Interviewer: A glutamate stands out on the target helix at this site, with an aspartate beside it. The target is a bacterial addiction module toxin of the RelE/StbE family, and the binder is an antibody Fv.

Target sequence: MKVVWTEPARQDLRQIFEYIAEDSPKAASKLLSIIQERAVLLQDNPHMGRMGRVDGTRELVIAGTTYILPYRVKDNQIQILAVFHEARQWPETFELN

Starting antibody: VH: QVQLLESGGGLVQPGGSLRLSCAASGFTFRDFSMSWVRQAPGKGLEWVSGIHWLGGDTYYADSVKGRFTISRDNSKNTLYLQMNSLRAEDTAVYYCARKRGGYGSSIEREYWGQGTLVTVSS VL: QSVLTQPPSASGTPGQRVTISCSGSSSKINIGLVSWYQQLPGTAPKLLIYKATNRASGVPDRFSGSKSGTSASLAISGLQSEDEADYYCSARVGDDGVRVFGGGTKLTVL

The predicted pose of the binder on its target:
């Protein structure tokens, strides 16, 4: 089952990367690598994330960071919905597609 | 309202130590990188140290490396600067500053405290 | 020996446009990420510009930033007496979180 990054999730990742890179390109690159490596684990373990705060979603906590990947398993895909800081106020629903 | 209140400054002899505190309120402290910046009387700004909000990495100017330690306590909304082996050239007003917010934050402002004076004199 | 060089002073009359330069002397300085600060007498610095050209929230639009090559500039159009202050540029050094300030520019409004 393949991991698919939705457009909102890609935009989140780009914006977070640019913000962190303002002060530390090394920290930004390290974070990107960690997130991508952890997201790939979902291919073999689609349910390894906890049950999400939004109905029909799960959340992958990125250990060693304060980031969470909300995702869902749908259409034989693991769809990454966003990249959130764990303390951020979460939406009631995710914009799909 | 965002507030940053520095404290812990004072008069100390060369070789002495001080611990500065910066009490933060009015924002989610753990979401922001923080820094210390100093200004000697009648002189320009000198960046001293920073602590990143993500992962807590710390950074220091060469002039203080090995002598100063920045830290934060997110449960107390407080930034610290432990200053050891103080020298006359460390005499300055010390400001704490909060970096402007990033993506997912509503705040594009950088905030500074009013500063606390450290005098290192024999 | 500052890695960010500013003129020590600048002056103008009310209504004029004044520019203050900031030059990086090291390949480790990304001038495109420079910040500009205003410091009024007896007060803490205030962020004016970040990432060379972006105005911080609440900063009047007569303040603007630009970059070219290894240099950045702060421009103040429609100069007012309250613009009399010290102005600093700041940037990250290298790929770590270490930053530096320029030496500062004292702006006098004549």
């Amino acid at each position: 089952m393949k991991v698919v990054w939705t457009e909102p999730a890609r935009q989140d990742l780009r914006q977070i990367f640019e913000y962190i890179a303002e002060d530390s390109p090394k920290a930004a690159s390290k974070l990107l690598s960690i997130i991508q490596e952890r997201a790939v684990l979902l291919q073999d373990n689609p349910h390894m994330g906890r049950m999400g705060r939004v109905d029909g979603t799960r959340e992958l906590v990125i250990a060693g960071t304060t980031y969470i990947l909300p995702y869902r398993v749908k259409d034989n895909q693991i769809q990454i919905l966003a990249v959130f800081h764990e303390a951020r106020q979460w939406p009631e629903t995710f914009e799909l597609n | 309202q965002v507030q940053l209140l520095e404290s812990g400054g004072g008069l100390v002899q060369p070789g002495g130590s001080l611990r500065l505190s910066c009490a933060a309120s009015g924002f989610t402290f753990r979401d922001f990188s923080m820094s210390w910046v100093r200004q000697a009387p009648g002189k320009g700004l000198e960046w001293v140290s920073g602590i990143h909000w993500l992962g807590g990495d710390t950074y220091y100017a060469d002039s203080v490396k090995g002598r100063f330690t920045i830290s934060r306590d997110n449960s107390k909304n407080t930034l610290y600067l432990q200053m050891n082996s103080l020298r006359a050239e460390d005499t300055a007003v010390y400001y704490c500053a909060r970096k402007r917010g990033g993506y997912g934050s509503s705040i594009e402002r950088e905030y500074w405290g009013q500063g606390t004076l450290v005098t290192v004199s024999s | 020996q500052s890695v960010l060089t500013q003129p020590p002073s600048a002056s103008g009359t009310p209504g004029q446009r004044v520019t203050i330069s900031c030059s990086g002397s090291s390949s480790k300085i990304n001038i495109g990420l420079v910040s500009w600060y205003q410091q009024l007498p007896g007060t803490a610095p205030k962020l004016l510009i970040y990432k060379a050209t972006n105005r911080a929230s609440g900063v009047p639009d007569r303040f603007s930033g630009s970059k070219s090559g290894t240099s950045a500039s702060l421009a103040i159009s429609g100069l007012q007496s309250e613009d009399e202050a010290d102005y600093y540029c700041s940037a990250r050094v290298g790929d770590d979180g270490v930053r530096v300030f320029g030496g500062g520019t004292k702006l006098t409004v004549l």

How do the two meet?

Designer: Every structure and binding verdict here is computed, not measured. Numbering is sequential along each chain, and residues not marked heavy or light are the target's. That glutamate, E22, forms salt bridges with heavy K99 and heavy R100, while D23 pairs with heavy K99 and light R99. Heavy CDR-H2 covers a hydrophobic patch around I20 and L31.

Interviewer: What happens with light L33K/R92K?

Designer: Computed binding goes down, and the complex has no reliable pose. Light L33 has no steady contact to lose, but light R92 hydrogen-bonds to the backbone of A21 and E22. Lysine keeps the charge yet may not reproduce those bonds.

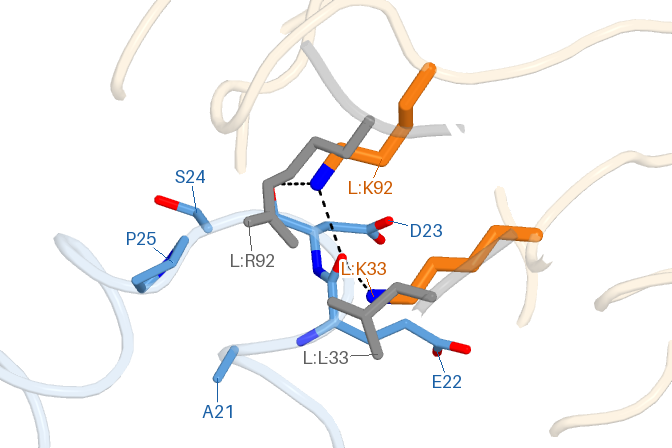
Light L33K/R92K near target A21 to P25, with old side chains gray, new ones orange and target residues blue. These views use one predicted model apiece and draw its polar contacts as dashes; the text counts only contacts that most of the models share.

Interviewer: And heavy S33A with light D96E?

Designer: The predicted effect is positive, so this becomes the parent. Light D96 only brushes K26, whereas the longer glutamate forms a salt bridge with it. Heavy A33 just grazes D23, and light R99 loses its bridge there. The added reach may help, though the mutations are not separated.

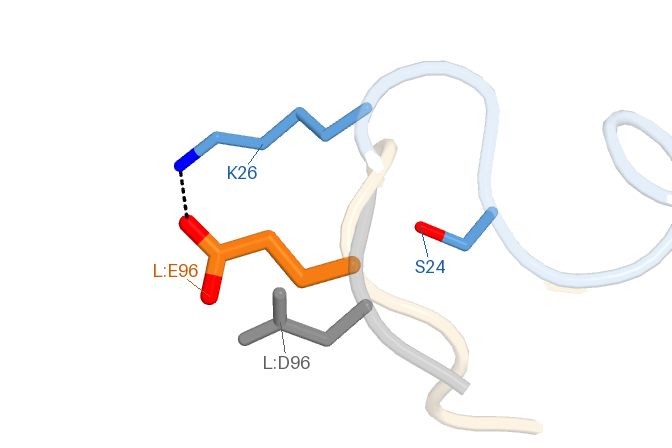
Light D96E beside target S24 and K26.

Interviewer: What about heavy R100L/G101R, in CDR-H3?

Designer: It underperforms badly in silico, with no dependable pose. In the parent, heavy R100 bridges to E22 and bonds through its backbone to Y19, which heavy G101 skims. Leucine cannot pair with a carboxylate, and an arginine one position along apparently cannot compensate.

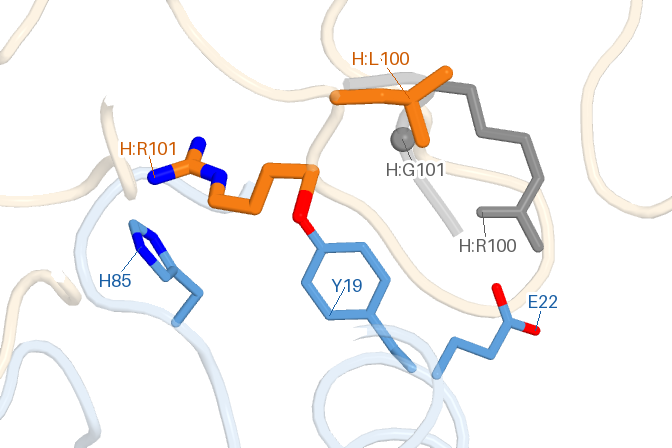
Heavy R100L/G101R near target Y19, E22 and H85.

Interviewer: Heavy G101N with light R99Y?

Designer: That is predicted to be damaging, and the pose is uncertain. The original residues only graze Y19 and the acidic pair, respectively, so contacts explain little. Lost loop flexibility or positive charge could matter.

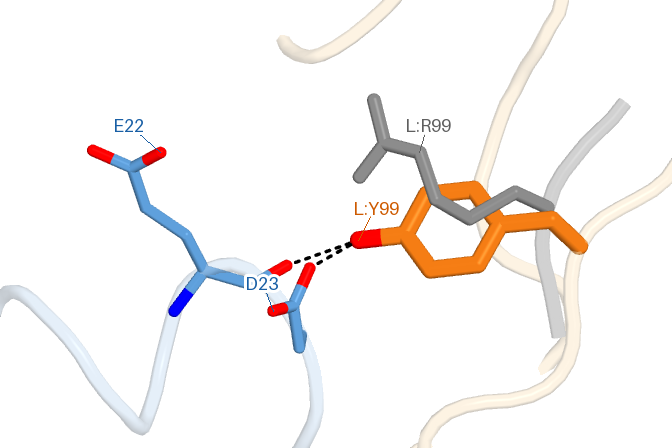
Light R99Y near target E22 and D23.

Interviewer: How does heavy R100H with light R92Y fare?

Designer: Computed binding drops sharply, and no clear pose emerges. Both arginines that hold E22, one by its side chain and one by its backbone, give way to largely uncharged rings, probably poor partners for an acidic surface.

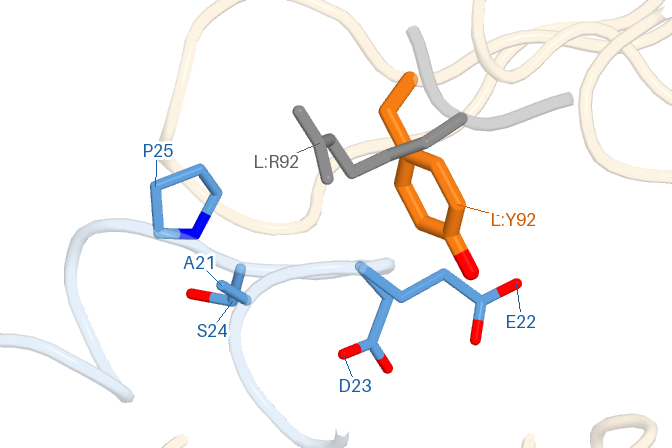
Light R92Y near target A21 to P25.

Interviewer: What does heavy T28E/Y59F/Y103T do?

Designer: The predicted effect is negative. Heavy E28 settles against A87, but heavy F59 lacks the hydroxyl that bonded to S24. Heavy T103 gives up the tyrosine's contacts with D12, Q15 and I16 and makes only glancing ones elsewhere. Either loss could contribute.

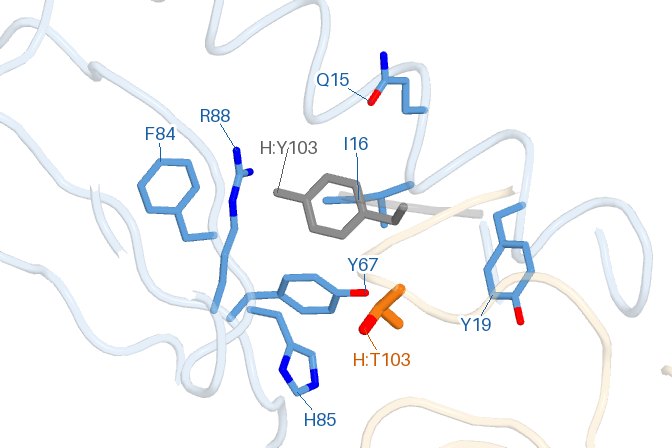
Heavy Y103T among target Q15, I16, Y19 and H85.

Interviewer: And heavy L54S/R100D?

Designer: It is predicted to be very damaging, leaving the pose unresolved. Serine removes the hydrophobic side chain lying against L31 and T65, and aspartate puts a negative charge where E22 had a positive partner.

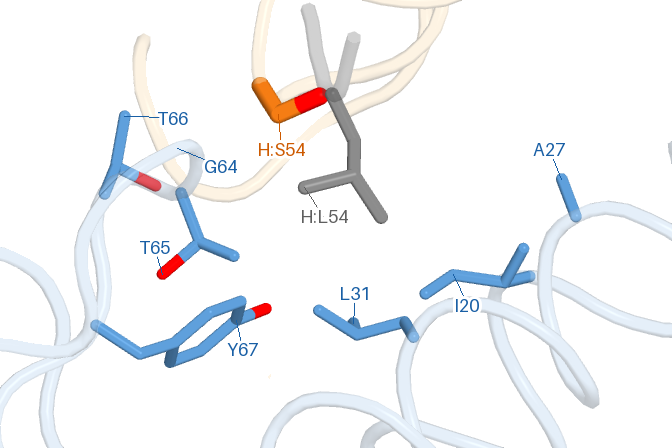
Heavy L54S near target I20, L31 and T65.

Interviewer: Suppose the round is heavy D31K/R100Y with light L33H?

Designer: Computed binding falls steeply, without a trustworthy pose. In the parent, heavy D31 hydrogen-bonds to H85, while light L33 and heavy R100 both meet E22. Tyrosine cannot keep the salt bridge, though all three changes may share the cost.

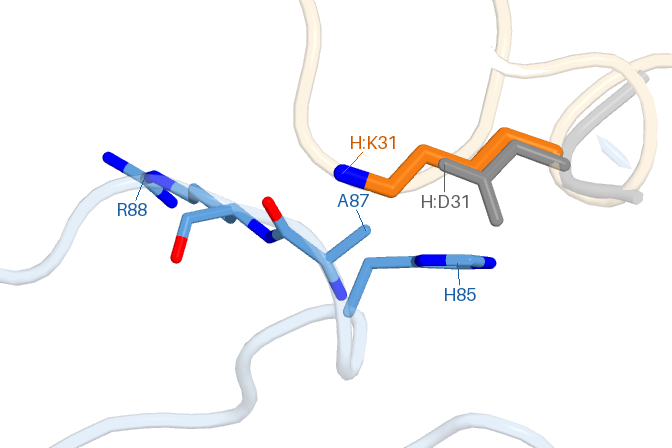
Heavy D31K, laid onto the parent's pose, near target H85, A87 and R88.

Interviewer: Heavy H52R/R100N with light D95W?

Designer: This underperforms by a wide margin in silico and cannot be placed reliably. Larger residues replace heavy H52, against I20 and D23, and light D95, against P25, so crowding is possible. Neutral asparagine also forfeits the charge pairing with E22.

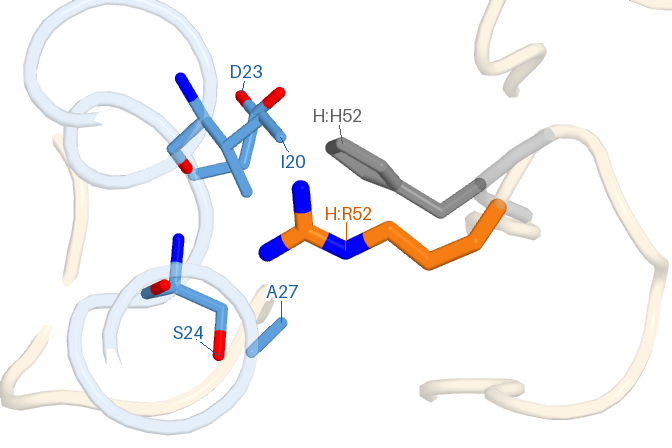
Heavy H52R, laid onto the parent's pose, near target I20, D23, S24 and A27.

Interviewer: What comes of heavy G55F/G104L/S105G?

Designer: Computed binding goes up, and all three are carried forward. Heavy G55 has no steady contact, but phenylalanine lies across A27, K30, L31, I34 and T65. Heavy L104 trades a faint touch on R88 for contact with Q15 and I16, and heavy G105 skims Y19. Burying more nonpolar surface plausibly outweighs heavy D31 letting go of H85.

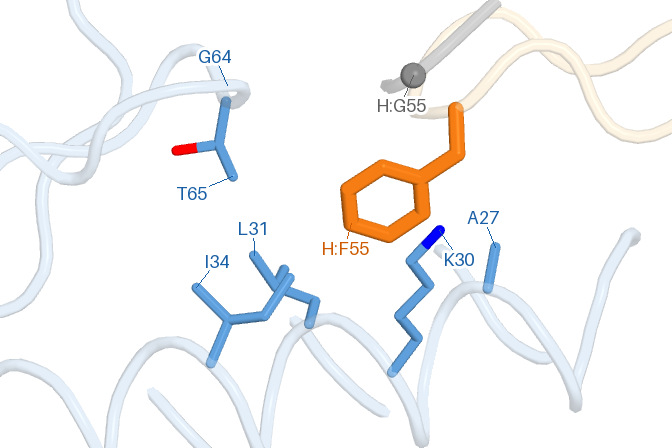
Heavy G55F against target A27, K30, L31, I34 and T65.

Interviewer: And heavy F55I/R100F with light G97N?

Designer: The predicted effect is strongly negative, with no settled pose. Isoleucine may cover the hydrophobic patch less well than the ring, and heavy F100 cannot bridge to E22. Light G97 had only marginal contact with D23.

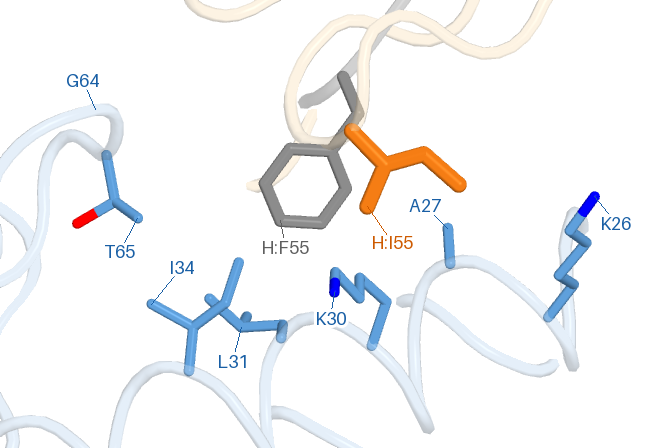
Heavy F55I near target A27, K30, L31 and I34.

Interviewer: How about heavy R100H/L104F with light L33Q?

Designer: Computed binding goes far down, and the pose is again unreliable. The leucines against Q15 and I16 and against E22 both change, but so does heavy R100. Its repeated presence in steep declines suggests the salt bridge matters, although it never changes alone.

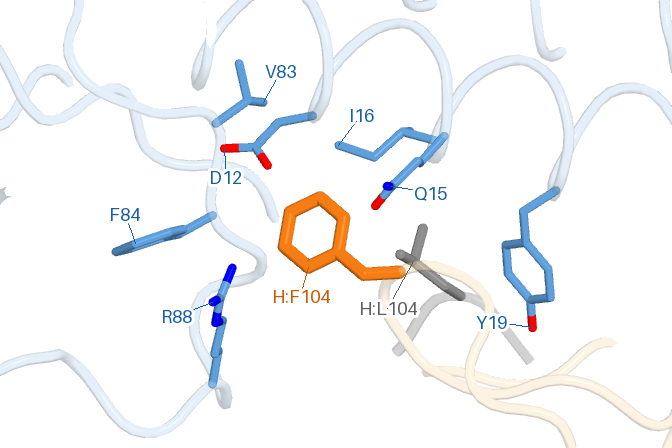
Heavy L104F near target Q15, I16 and Y19.

Interviewer: What is predicted for heavy H52R/W53Y/G101W?

Designer: It underperforms in silico. Heavy R52 leaves S24 for a bridge with D23, heavy Y53 keeps I20 and hydrogen-bonds to Y67, and heavy W101 rests on Y19. Heavy Y103 loses R88, but otherwise the contacts look favorable and do not explain the decline.

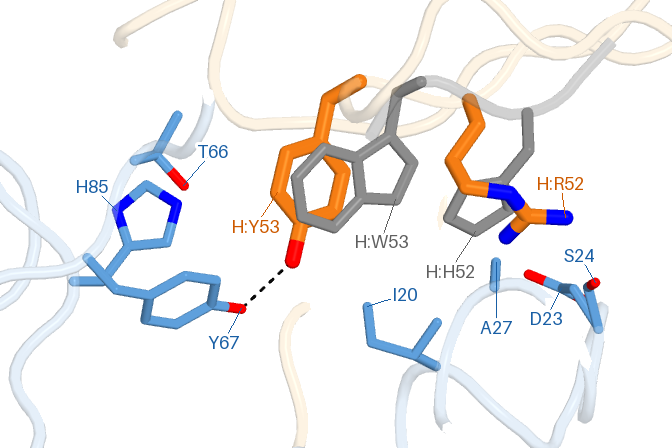
Heavy H52R/W53Y near target I20, D23, A27 and Y67.

Interviewer: Heavy L54F/D57E/K99I?

Designer: That is predicted to be severely damaging. Heavy F54 gains Y67 but loses I20, and heavy W53 loses Y67. Heavy E57 switches its salt bridge from K26 to K30, while heavy I99 gives up a faint contact with D23. The ring may fit poorly, and the lysine's charge may have helped near the acidic pair.

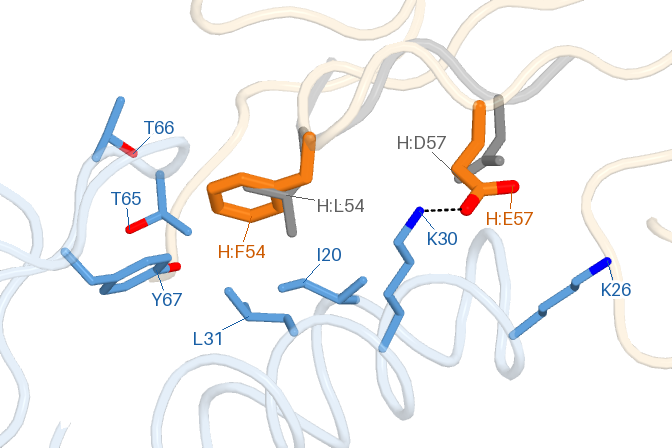
Heavy L54F/D57E near target I20, K26, K30, L31 and Y67.

Interviewer: And heavy G101R with light R99Y?

Designer: Computed binding goes down. Heavy R101 merely grazes Y19, as glycine did. Light R99 bridges to D23 in this parent, and tyrosine loses that pairing, a plausible cost.

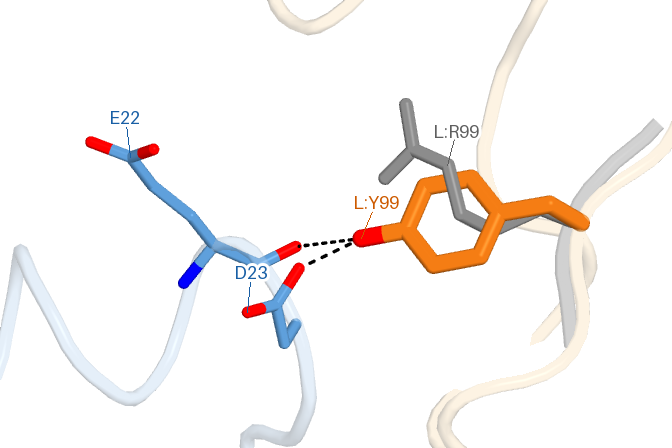
Light R99Y beside target E22 and D23.

Interviewer: What happens with heavy Y59R/Y103S?

Designer: The pair is predicted to be advantageous and becomes the parent. Heavy R59 exchanges the tyrosine's bond to S24 for one to the D23 backbone, and heavy D57 takes over S24. Heavy S103 gives up R88 but hydrogen-bonds to H85, which heavy L104 now also contacts. Small size alone may not suffice, since threonine at heavy 103 was part of a losing round.

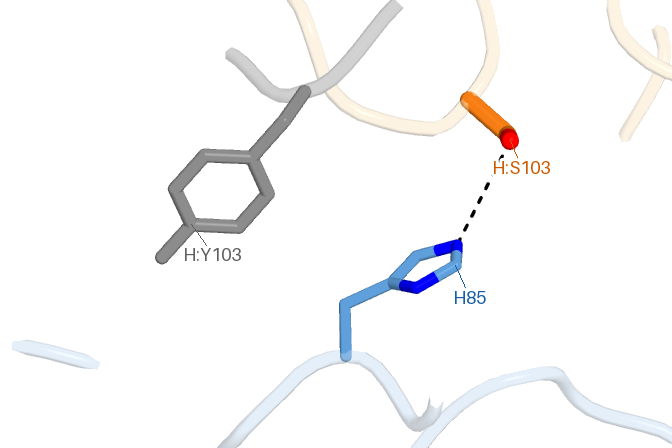
Heavy Y103S beside target H85, with the old binder laid onto the new pose.

Interviewer: Heavy H52L/L54W with light K51H?

Designer: The predicted effect is heavily negative. Heavy L52 keeps only a loose touch on I20 and S24, heavy W54 loses A27, and heavy F55 loses T65. Light H51 reduces the salt bridge with E22 to a hydrogen bond, and light L33 leaves E22. Both the hydrophobic fit and the charge pairing appear to suffer.

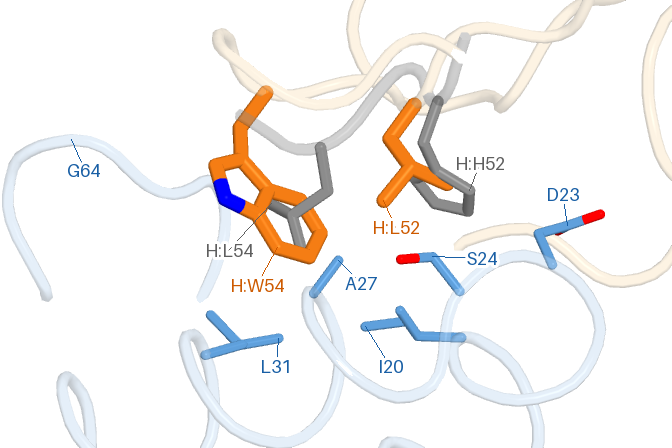
Heavy H52L/L54W near target I20, S24, A27 and L31.

Interviewer: And heavy G101R/S103Y?

Designer: It underperforms in silico. The restored tyrosine leans on H85 without serine's hydrogen bond, and heavy R101 only brushes Y19 and H85. The lost bond may matter, but so may replacing the glycine.

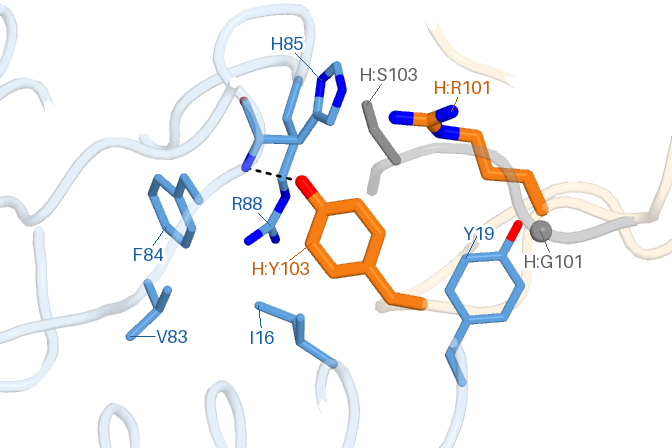
Heavy G101R/S103Y near target Y19, H85 and R88, with the old binder laid onto the new pose.

Interviewer: Which design comes out best overall?

Designer: The one carrying heavy S33A/G55F/Y59R/Y103S/G104L/S105G and light D96E. It far outperforms the start in silico, with moderate confidence in the predicted interface.

Final antibody: VH: QVQLLESGGGLVQPGGSLRLSCAASGFTFRDFAMSWVRQAPGKGLEWVSGIHWLFGDTRYADSVKGRFTISRDNSKNTLYLQMNSLRAEDTAVYYCARKRGGSLGSIEREYWGQGTLVTVSS VL: QSVLTQPPSASGTPGQRVTISCSGSSSKINIGLVSWYQQLPGTAPKLLIYKATNRASGVPDRFSGSKSGTSASLAISGLQSEDEADYYCSARVGDEGVRVFGGGTKLTVL

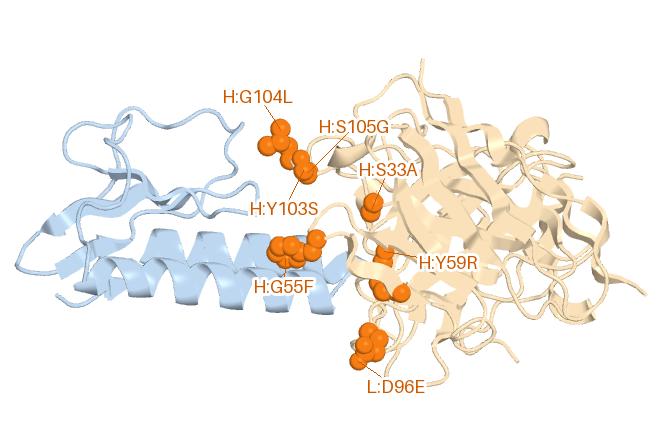
The whole final complex, with the target pale blue, the binder pale orange and side chains that differ from the start as orange spheres.

Interviewer: What does this target want from a binder?

Designer: The predictions favor positive side chains around the acidic pair: heavy R100 and light K51 bridging to E22, and light R92 and heavy R59 bonding to the nearby backbone. They favor hydrophobic cover over I20, A27, L31 and I34, from tryptophan at heavy 53, leucine at heavy 54 and phenylalanine at heavy 55, with histidine kept at heavy 52. Heavy D57 supplies a hydrogen bond to S24, and serine at heavy 103 with leucine at heavy 104 suits H85.

Because mutations come in groups, individual credit remains an inference. Still, the predictions argue against replacing heavy R100 above all, and also against removing other positive charges near E22 and D23, enlarging heavy L54, or putting a side chain on heavy G101.